# A nanobody against ribosome-binding factor A

How does a binder grip a surface that mixes acidic side chains, polar backbone and greasy patches? Polar groups need well-placed partners to repay the water they lose, while nonpolar ones need a close fit. Ribosome-binding factor A from the Parcubacteria group poses this problem where a helix leads through an acidic loop into a strand. The structures and binding effects here are presumably fair estimates, but all are computed and none is measured.

Target sequence: MSKVEQFNELLHRELAVAINRELELPEVFLTISYVSCTPDLQQAKVAVSVWPDKMAGTALKKLKASSGRIVSGIIKKTRLRKVPRLLWEFDSTEKKAADLEEVFLKIDSEGDNNGHVF

Starting nanobody: DVQLQESGGGLVQAGGSLRLSCAASGSVSRFFSMGWWRQAPGKEREFVARIYRNGKIYLADSVKGRFTISIDSAENTLALQMNRLKPEDTAVYYCFAGSYGLYWGQGTQVTVSS

The predicted pose of the binder on its target:
Amino acid sequence: MSKVEQFNELLHRELAVAINRELELPEVFLTISYVSCTPDLQQAKVAVSVWPDKMAGTALKKLKASSGRIVSGIIKKTRLRKVPRLLWEFDSTEKKAADLEEVFLKIDSEGDNNGHVF
Amino acid sequence: DVQLQESGGGLVQAGGSLRLSCAASGSVSRFFSMGWWRQAPGKEREFVARIYRNGKIYLADSVKGRFTISIDSAENTLALQMNRLKPEDTAVYYCFAGSYGLYWGQGTQVTVSS
Repeated sequence: MSKVEQFNELLHRELAVAINRELELPEVFLTISYVSCTPDLQQAKVAVSVWPDKMAGTALKKLKASSGRIVSGIIKKTRLRKVPRLLWEFDSTEKKAADLEEVFLKIDSEGDNNGHVF
Repeated sequence: DVQLQESGGGLVQAGGSLRLSCAASGSVSRFFSMGWWRQAPGKEREFVARIYRNGKIYLADSVKGRFTISIDSAENTLALQMNRLKPEDTAVYYCFAGSYGLYWGQGTQVTVSS
């Protein structure tokens, strides 16, 4: 695993923890789809998925406003001296929304409680 | 991986109480938050309550003062205590847990008769 790939995995885990600790959106489900750092580790694209879709804009605004607290939380928890500049973006909302709805429909129609890992 | 199973639903008269439980197959301490959503017939699934790992609790306005959410780490369960139930509370109640992924239970029916 490359140095960048290892950092992407670390940042993904630490962002998930920091977001849930610092950003409180009780009516919204927000998950991190992927993290992609630049090779120089100065910037990181963070793709997020939001449910329900109608809350995506509100969630992004709160996420951007909370970015400083999120980064501070990562620094306090880890020994990282520098966290890349975070570039927040949505995952494809129409495709992601359809995927989530399909999972719910399969659970209902089959009566199968098999948790979906988003 | 993680499985959630709701229990405690049923039929109750208006003004009554029910306690819902949600058992998790893994430790509840690993989740960033847990909560309850509900879906009444012909309506979209709506937020009821959520508790975060830091202990913060959020309740929908329609249930504030009547419902209480809690985690029992020793029994590894999420609970929803529902008091002063109204016919409007009739719905299927779903347990939710969030970590790196999102996990839902199958739901438990709560029916409040007048």

Numbering runs sequentially along each chain, without an antibody scheme. Every mutation is in the nanobody, whose variable loops are CDR1, CDR2 and CDR3. Each mutant is made from and compared with the reference, the best design so far.

## CDR2 and the acidic loop

What does R50L+Y58D, a pair of CDR2 mutations, do?

Result: The mutant scores far below the reference, with no reliable pose. In the reference, R50 hydrogen-bonds to the backbone of target P26 and V28, while Y58 bonds to target E24 and rests against P26. Leucine cannot donate side-chain hydrogen bonds, and aspartate may repel E24, but their effects cannot be separated.

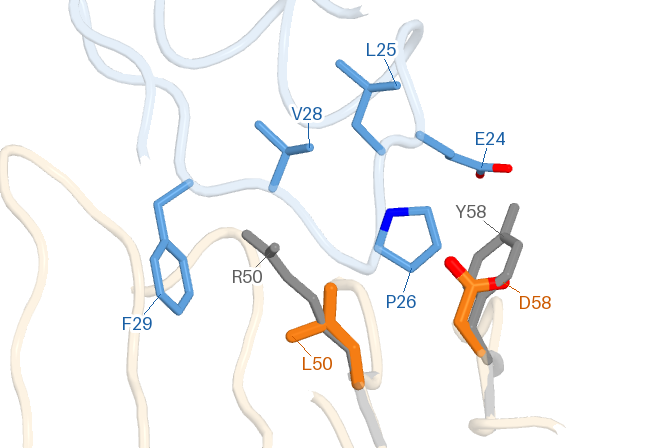
R50L+Y58D is overlaid on the earlier pose near target E24, L25, P26, V28 and F29, with old side chains gray, new ones orange and target residues blue. Dashes in these pictures mark polar contacts in a single prediction; the text counts only contacts that most of the models share.

What follows from K56N+G101S, in CDR2 and CDR3?

Result: Computed binding goes up, and both mutations enter the reference. The salt bridge from K56 to target E24 becomes a hydrogen bond from N56, so a neutral partner can serve this acid. S101 grazes target V117, whereas glycine had no lasting contact. Either mutation could account for the gain.

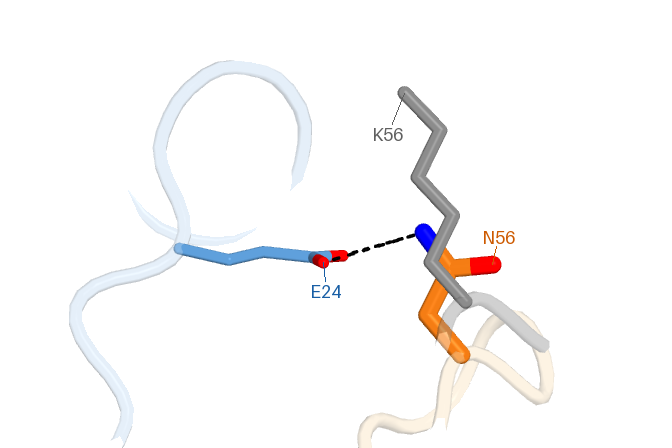
K56N is shown beside target E24.

## The flanking loops, CDR1 and CDR3

How does R30S in CDR1 fare?

Result: It is predicted to strengthen binding and is carried forward. Neither arginine nor serine keeps a steady hold on the target. The pose shifts, but the contacts do not explain the improvement.

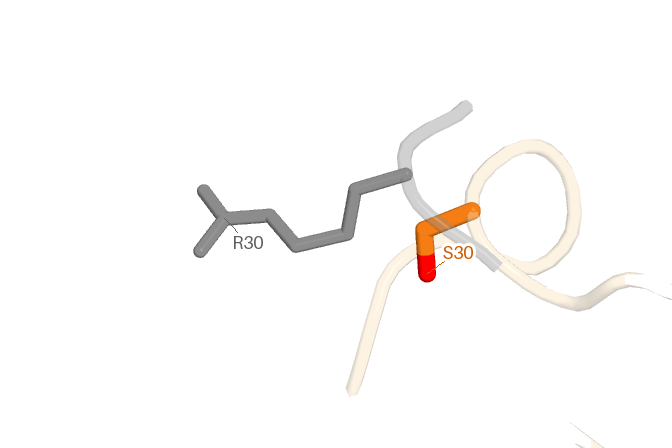
R30S is shown with no target residue near enough to draw.

What happens when L102F puts a ring into CDR3?

Result: The mutant scores level with the reference, which stays. L102 lies against target F29, and phenylalanine also reaches T31 in a shifted pose. The position appears to accept either hydrophobic shape.

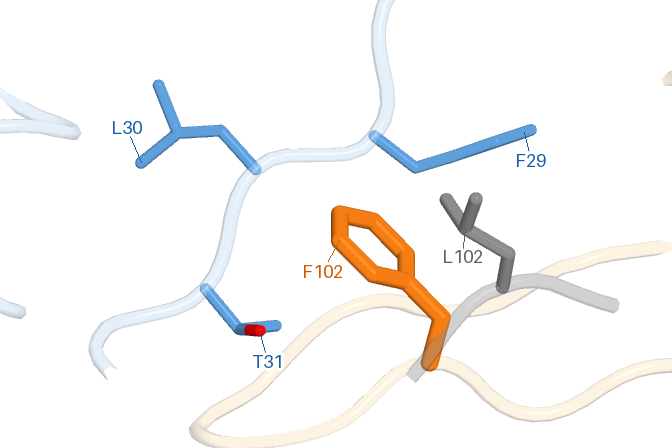
L102F is shown with target F29, L30 and T31.

## The target's helix and the loop beyond it

What is the effect of Y52L in CDR2?

Result: The modelled interaction gets much weaker. In the current reference, Y52 leans on target E24 and hydrogen-bonds to the backbone of L25. Leucine has neither the ring nor the hydroxyl, and no dependable pose emerges.

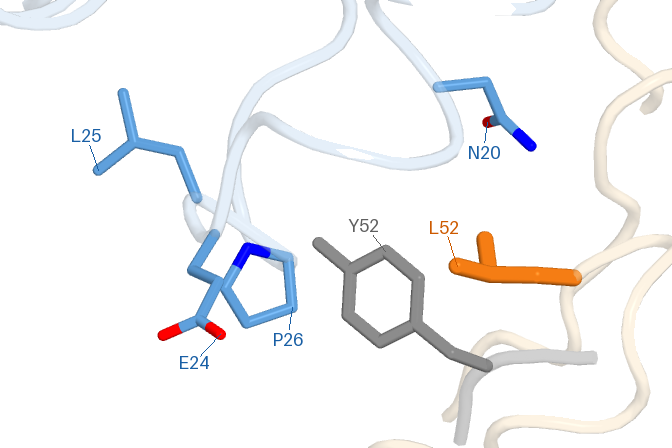
Y52L is shown with target N20, E24, L25 and P26.

How does the smaller, branched side chain of Y52V compare?

Result: It scores far below the reference. Valine gives up tyrosine's contacts and only brushes target N20. As the pose moves, R50 loses its bond to the target's L25 backbone, and binder N54 and N56 lose theirs to target E24. Y52 may therefore hold its neighbors in register.

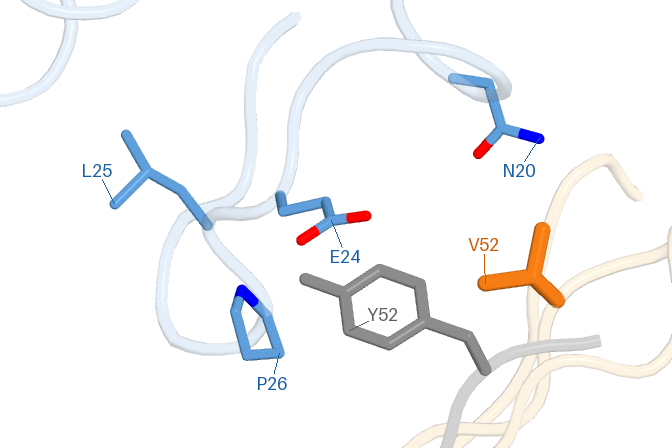
Y52V is shown with target N20, E24, L25 and P26.

What does F32L do in CDR1?

Result: It is predicted to weaken binding. F32 covers A16, V17 and N20 on the target helix, but leucine, in a shifted pose, retains only N20. A broad ring seems better suited to spanning neighboring helical turns.

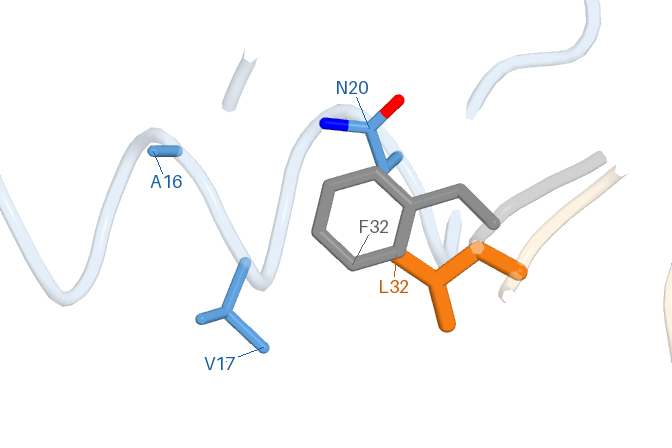
F32L is shown against target A16, V17 and N20.

What comes of exchanging one polar CDR2 residue for another in R50N?

Result: Computed binding goes down sharply. R50 reaches the backbone of target L25, P26 and V28, whereas asparagine scarcely meets P26. The binder settles differently, gaining contacts with target R21 and F104 while Y100 leaves target A16. Arginine's length and multiple donors probably both matter.

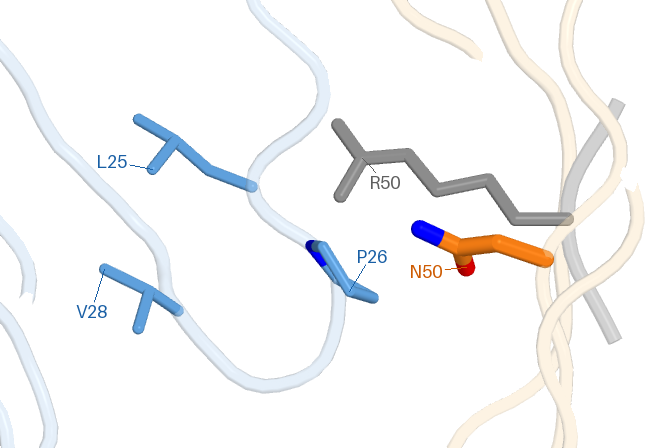
R50N is shown with target L25, P26 and V28.

How does Y52H, a swap of rings in CDR2, turn out?

Result: It is predicted to destabilize the complex greatly, and no trustworthy pose is found. Histidine is aromatic and can hydrogen-bond, but it may be too short to lie along target E24 and reach the L25 backbone as tyrosine does.

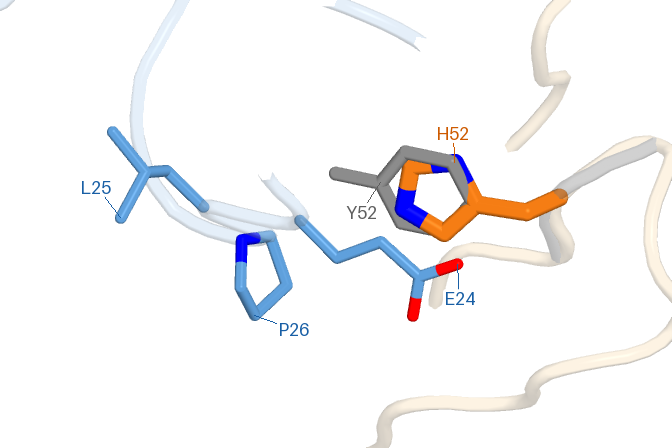
Y52H is overlaid on the earlier pose beside target E24, L25 and P26.

## CDR3 at the strand, CDR2 at the loop

What happens when G98H adds a side chain to CDR3?

Result: The modelled interaction gets much stronger, and this mutant becomes the reference. Glycine made no steady contact. Histidine hydrogen-bonds to target N20, T31 and the L30 backbone, and lies against F29. Its compact ring, able to donate and accept hydrogen bonds, appears to suit this meeting of helix and strand. In the adjusted pose, R50 gains contact with target F29 and W104 with target W51, while Y100 leaves target V17.

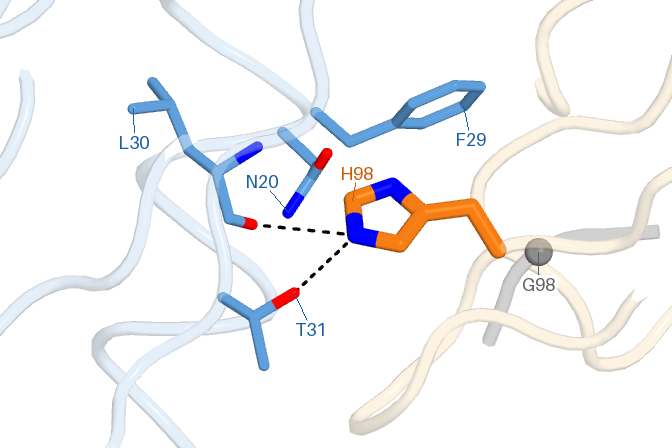
G98H is shown with target N20, F29, L30 and T31.

How does Y52V fare in CDR2 with H98 present?

Result: It scores far below the new reference. Valine makes no lasting contact in place of tyrosine's hold on target E24 and L25, and binder N54 and N56 again lose their bonds to E24. The CDR3 histidine evidently cannot compensate.

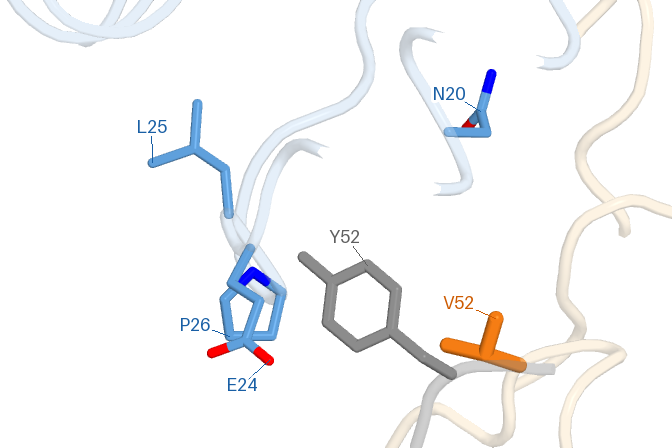
Y52V is shown in the H98 design near target N20, E24, L25 and P26.

What does removing a CDR2 hydroxyl through Y58F do?

Result: Computed binding holds about steady, and the reference is unchanged. The hydrogen bond to target E24 disappears, but the ring still sits against E24 and P26. The hydroxyl looks dispensable, although new framework contacts with target F104 and I107 in the shifted pose could mask a cost.

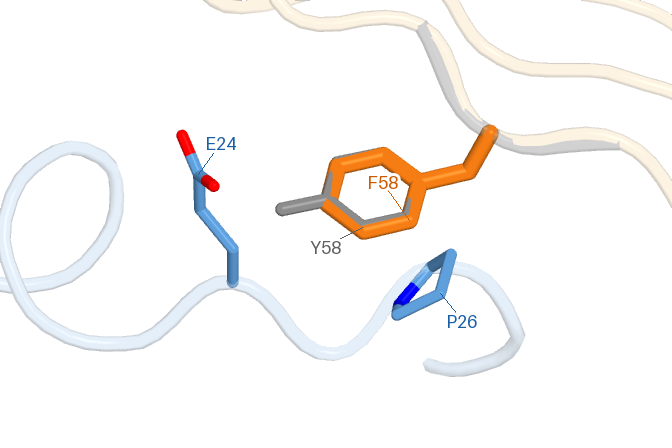
Y58F is shown with target E24 and P26, the old binder overlaid on the new pose.

What is the effect of enlarging the CDR3 ring with H98Y?

Result: The mutation is predicted to weaken binding. Tyrosine keeps the contact with target F29 and the bond to the L30 backbone, but loses the bonds to N20 and T31. The pose shifts, and binder W104 trades target W51 for V103. The placement of histidine's nitrogens probably matters more than ring area.

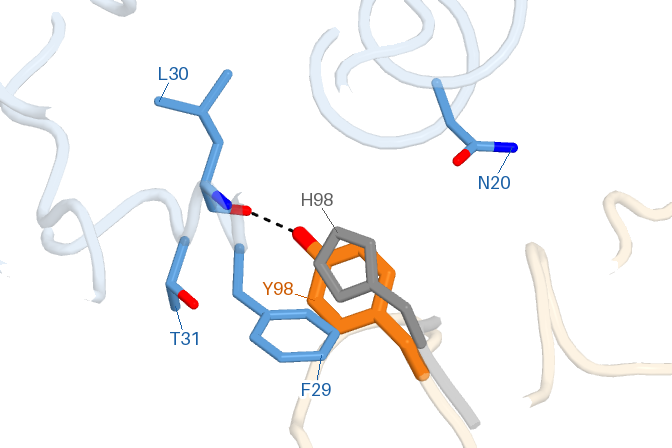
H98Y is shown with target N20, F29, L30 and T31.

What follows when N54K adds a positive charge to CDR2?

Result: The mutant scores about the same and is not adopted. Asparagine's hydrogen bond to target E24 gives way to a salt bridge and a bond to the target's R21 backbone, with a shift in pose. The cost of desolvating and ordering a flexible lysine may offset these gains.

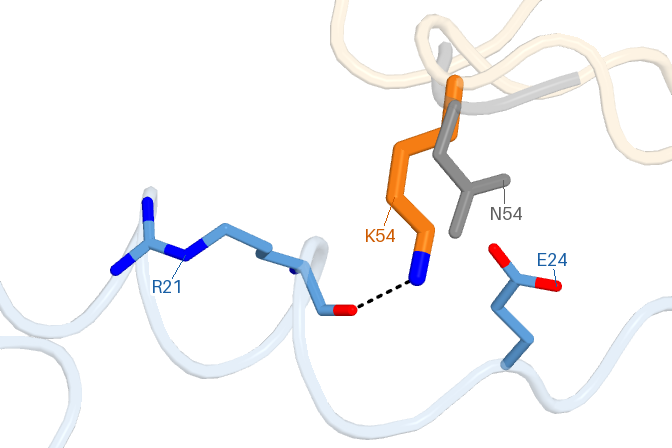
N54K is shown with target R21 and E24.

How does Y52I behave in CDR2?

Result: Computed binding goes down steeply. Isoleucine keeps no steady target contact, and the displaced binder loses the bond from R50 to target L25 and those from N54 and N56 to target E24. Hydrophobic bulk alone seems unable to replace tyrosine.

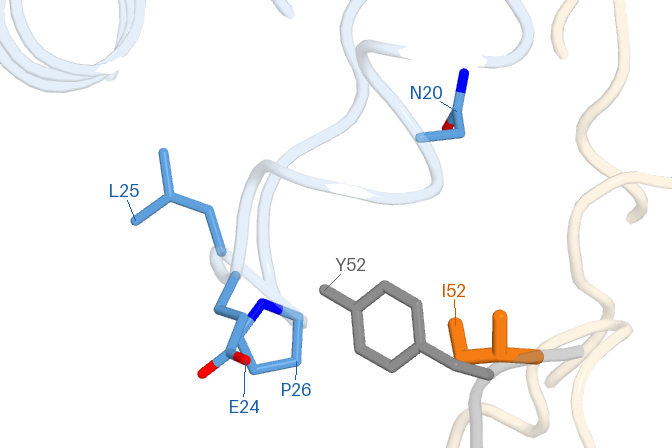
Y52I is shown with target N20, E24, L25 and P26.

What does Y52T+F96Y, spanning CDR2 and CDR3, do?

Result: The pair is predicted to destabilize the complex severely. Y96 rests on target F29 as phenylalanine did, but T52 loses tyrosine's contacts. Binder F47 also leaves target P26, and R50 and N54 lose their bonds to target L25 and E24, respectively. The pattern resembles other replacements of Y52, though neither mutation is isolated here.

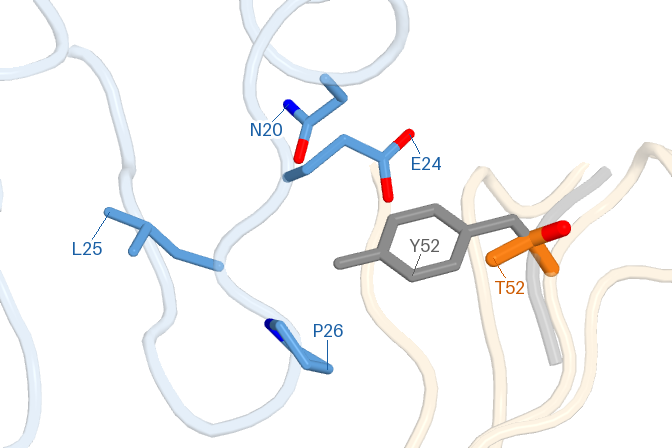
Y52T is shown with target N20, E24, L25 and P26.

What happens when F96L removes a CDR3 ring?

Result: The modelled interaction is essentially unchanged, so the reference stands. Leucine still meets target F29. As the pose adjusts, binder W104 leaves F29 and L102 reaches target W51. Nonpolar contact appears sufficient at position 96.

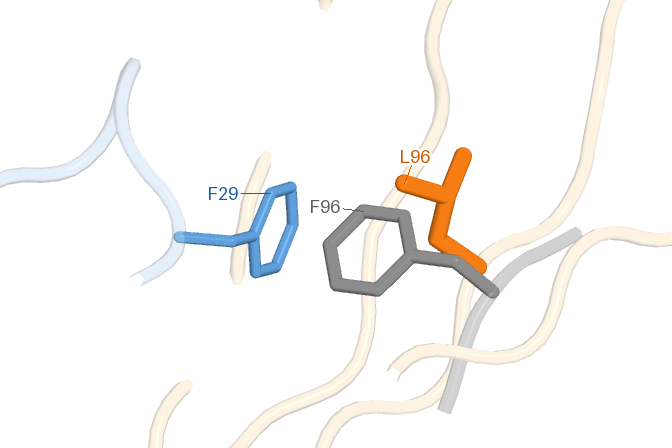
F96L is shown against target F29.

How does Y52E, an acid in CDR2, fare?

Result: It scores below the reference. Glutamate replaces tyrosine's contacts with nothing steady, and in the altered pose R50 loses target L25 and F29 while N54 loses target E24. The contacts do not explain why the drop is milder than for other replacements of Y52.

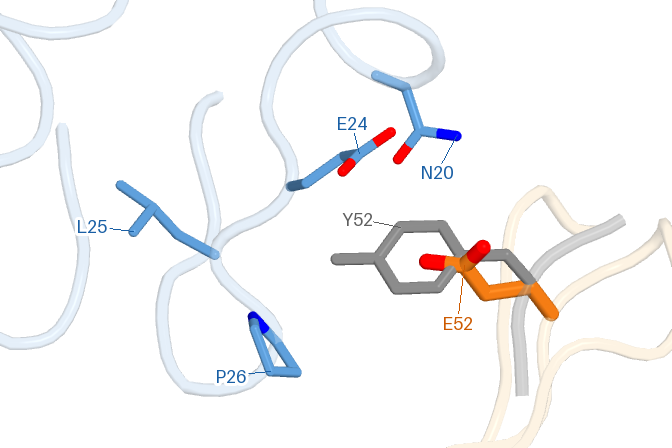
Y52E is shown with target N20, E24, L25 and P26.

What comes of R50N+L102F, in CDR2 and CDR3?

Result: The modelled interaction gets far weaker. F102 extends from target F29 to L30 and T31, but N50 loses arginine's backbone bonds and only skims target P26. The pose moves, and H98 parts from target F29 and L30. The earlier single mutants point to R50N as the likelier cause.

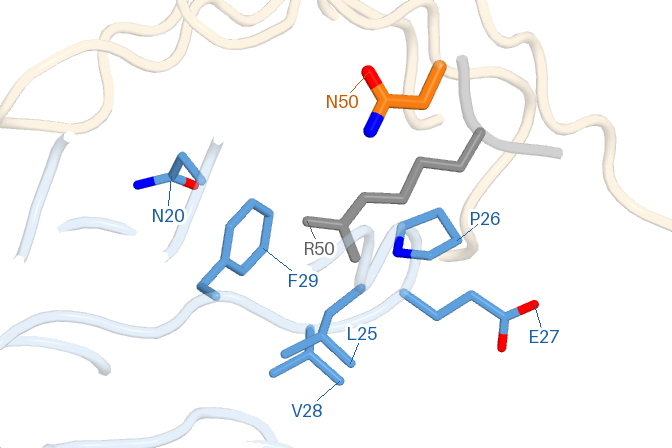
R50N is shown with target N20, L25, P26, E27, V28 and F29.

## The whole interface

The best design combines R30S, K56N, G98H and G101S. It scores far above the starting nanobody, and its interface is predicted with confidence.

Final nanobody: DVQLQESGGGLVQAGGSLRLSCAASGSVSSFFSMGWWRQAPGKEREFVARIYRNGNIYLADSVKGRFTISIDSAENTLALQMNRLKPEDTAVYYCFAHSYSLYWGQGTQVTVSS

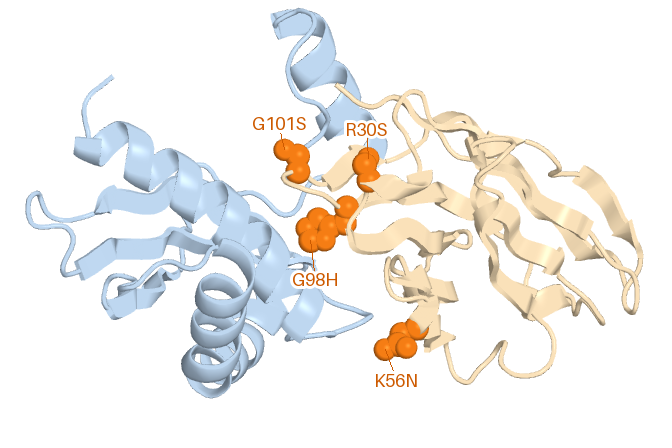
The final complex shows the target in pale blue and the binder in pale orange, with side chains that differ from the start as orange spheres.

The predictions favor a binder that meets the target's backbone with precisely placed polar groups. Arginine at binder position 50 reaches along target L25, P26 and V28. Tyrosine at 52 rests on target E24, bonds to L25 and appears to keep CDR2 aligned. Histidine at 98 links target N20 to the strand at F29, L30 and T31, while phenylalanine at 32 covers the target helix.

The surrounding positions allow more freedom. Binder 58 accepts tyrosine or phenylalanine, and 96 and 102 each accept leucine or phenylalanine against target F29. Neutral donors at binder 54 and 56 suffice for target E24, and serine is favored over arginine at binder 30. The predictions argue against shortening R50, replacing Y52, shrinking F32 or enlarging H98 to tyrosine, and they show that an extra contact or salt bridge need not improve a design.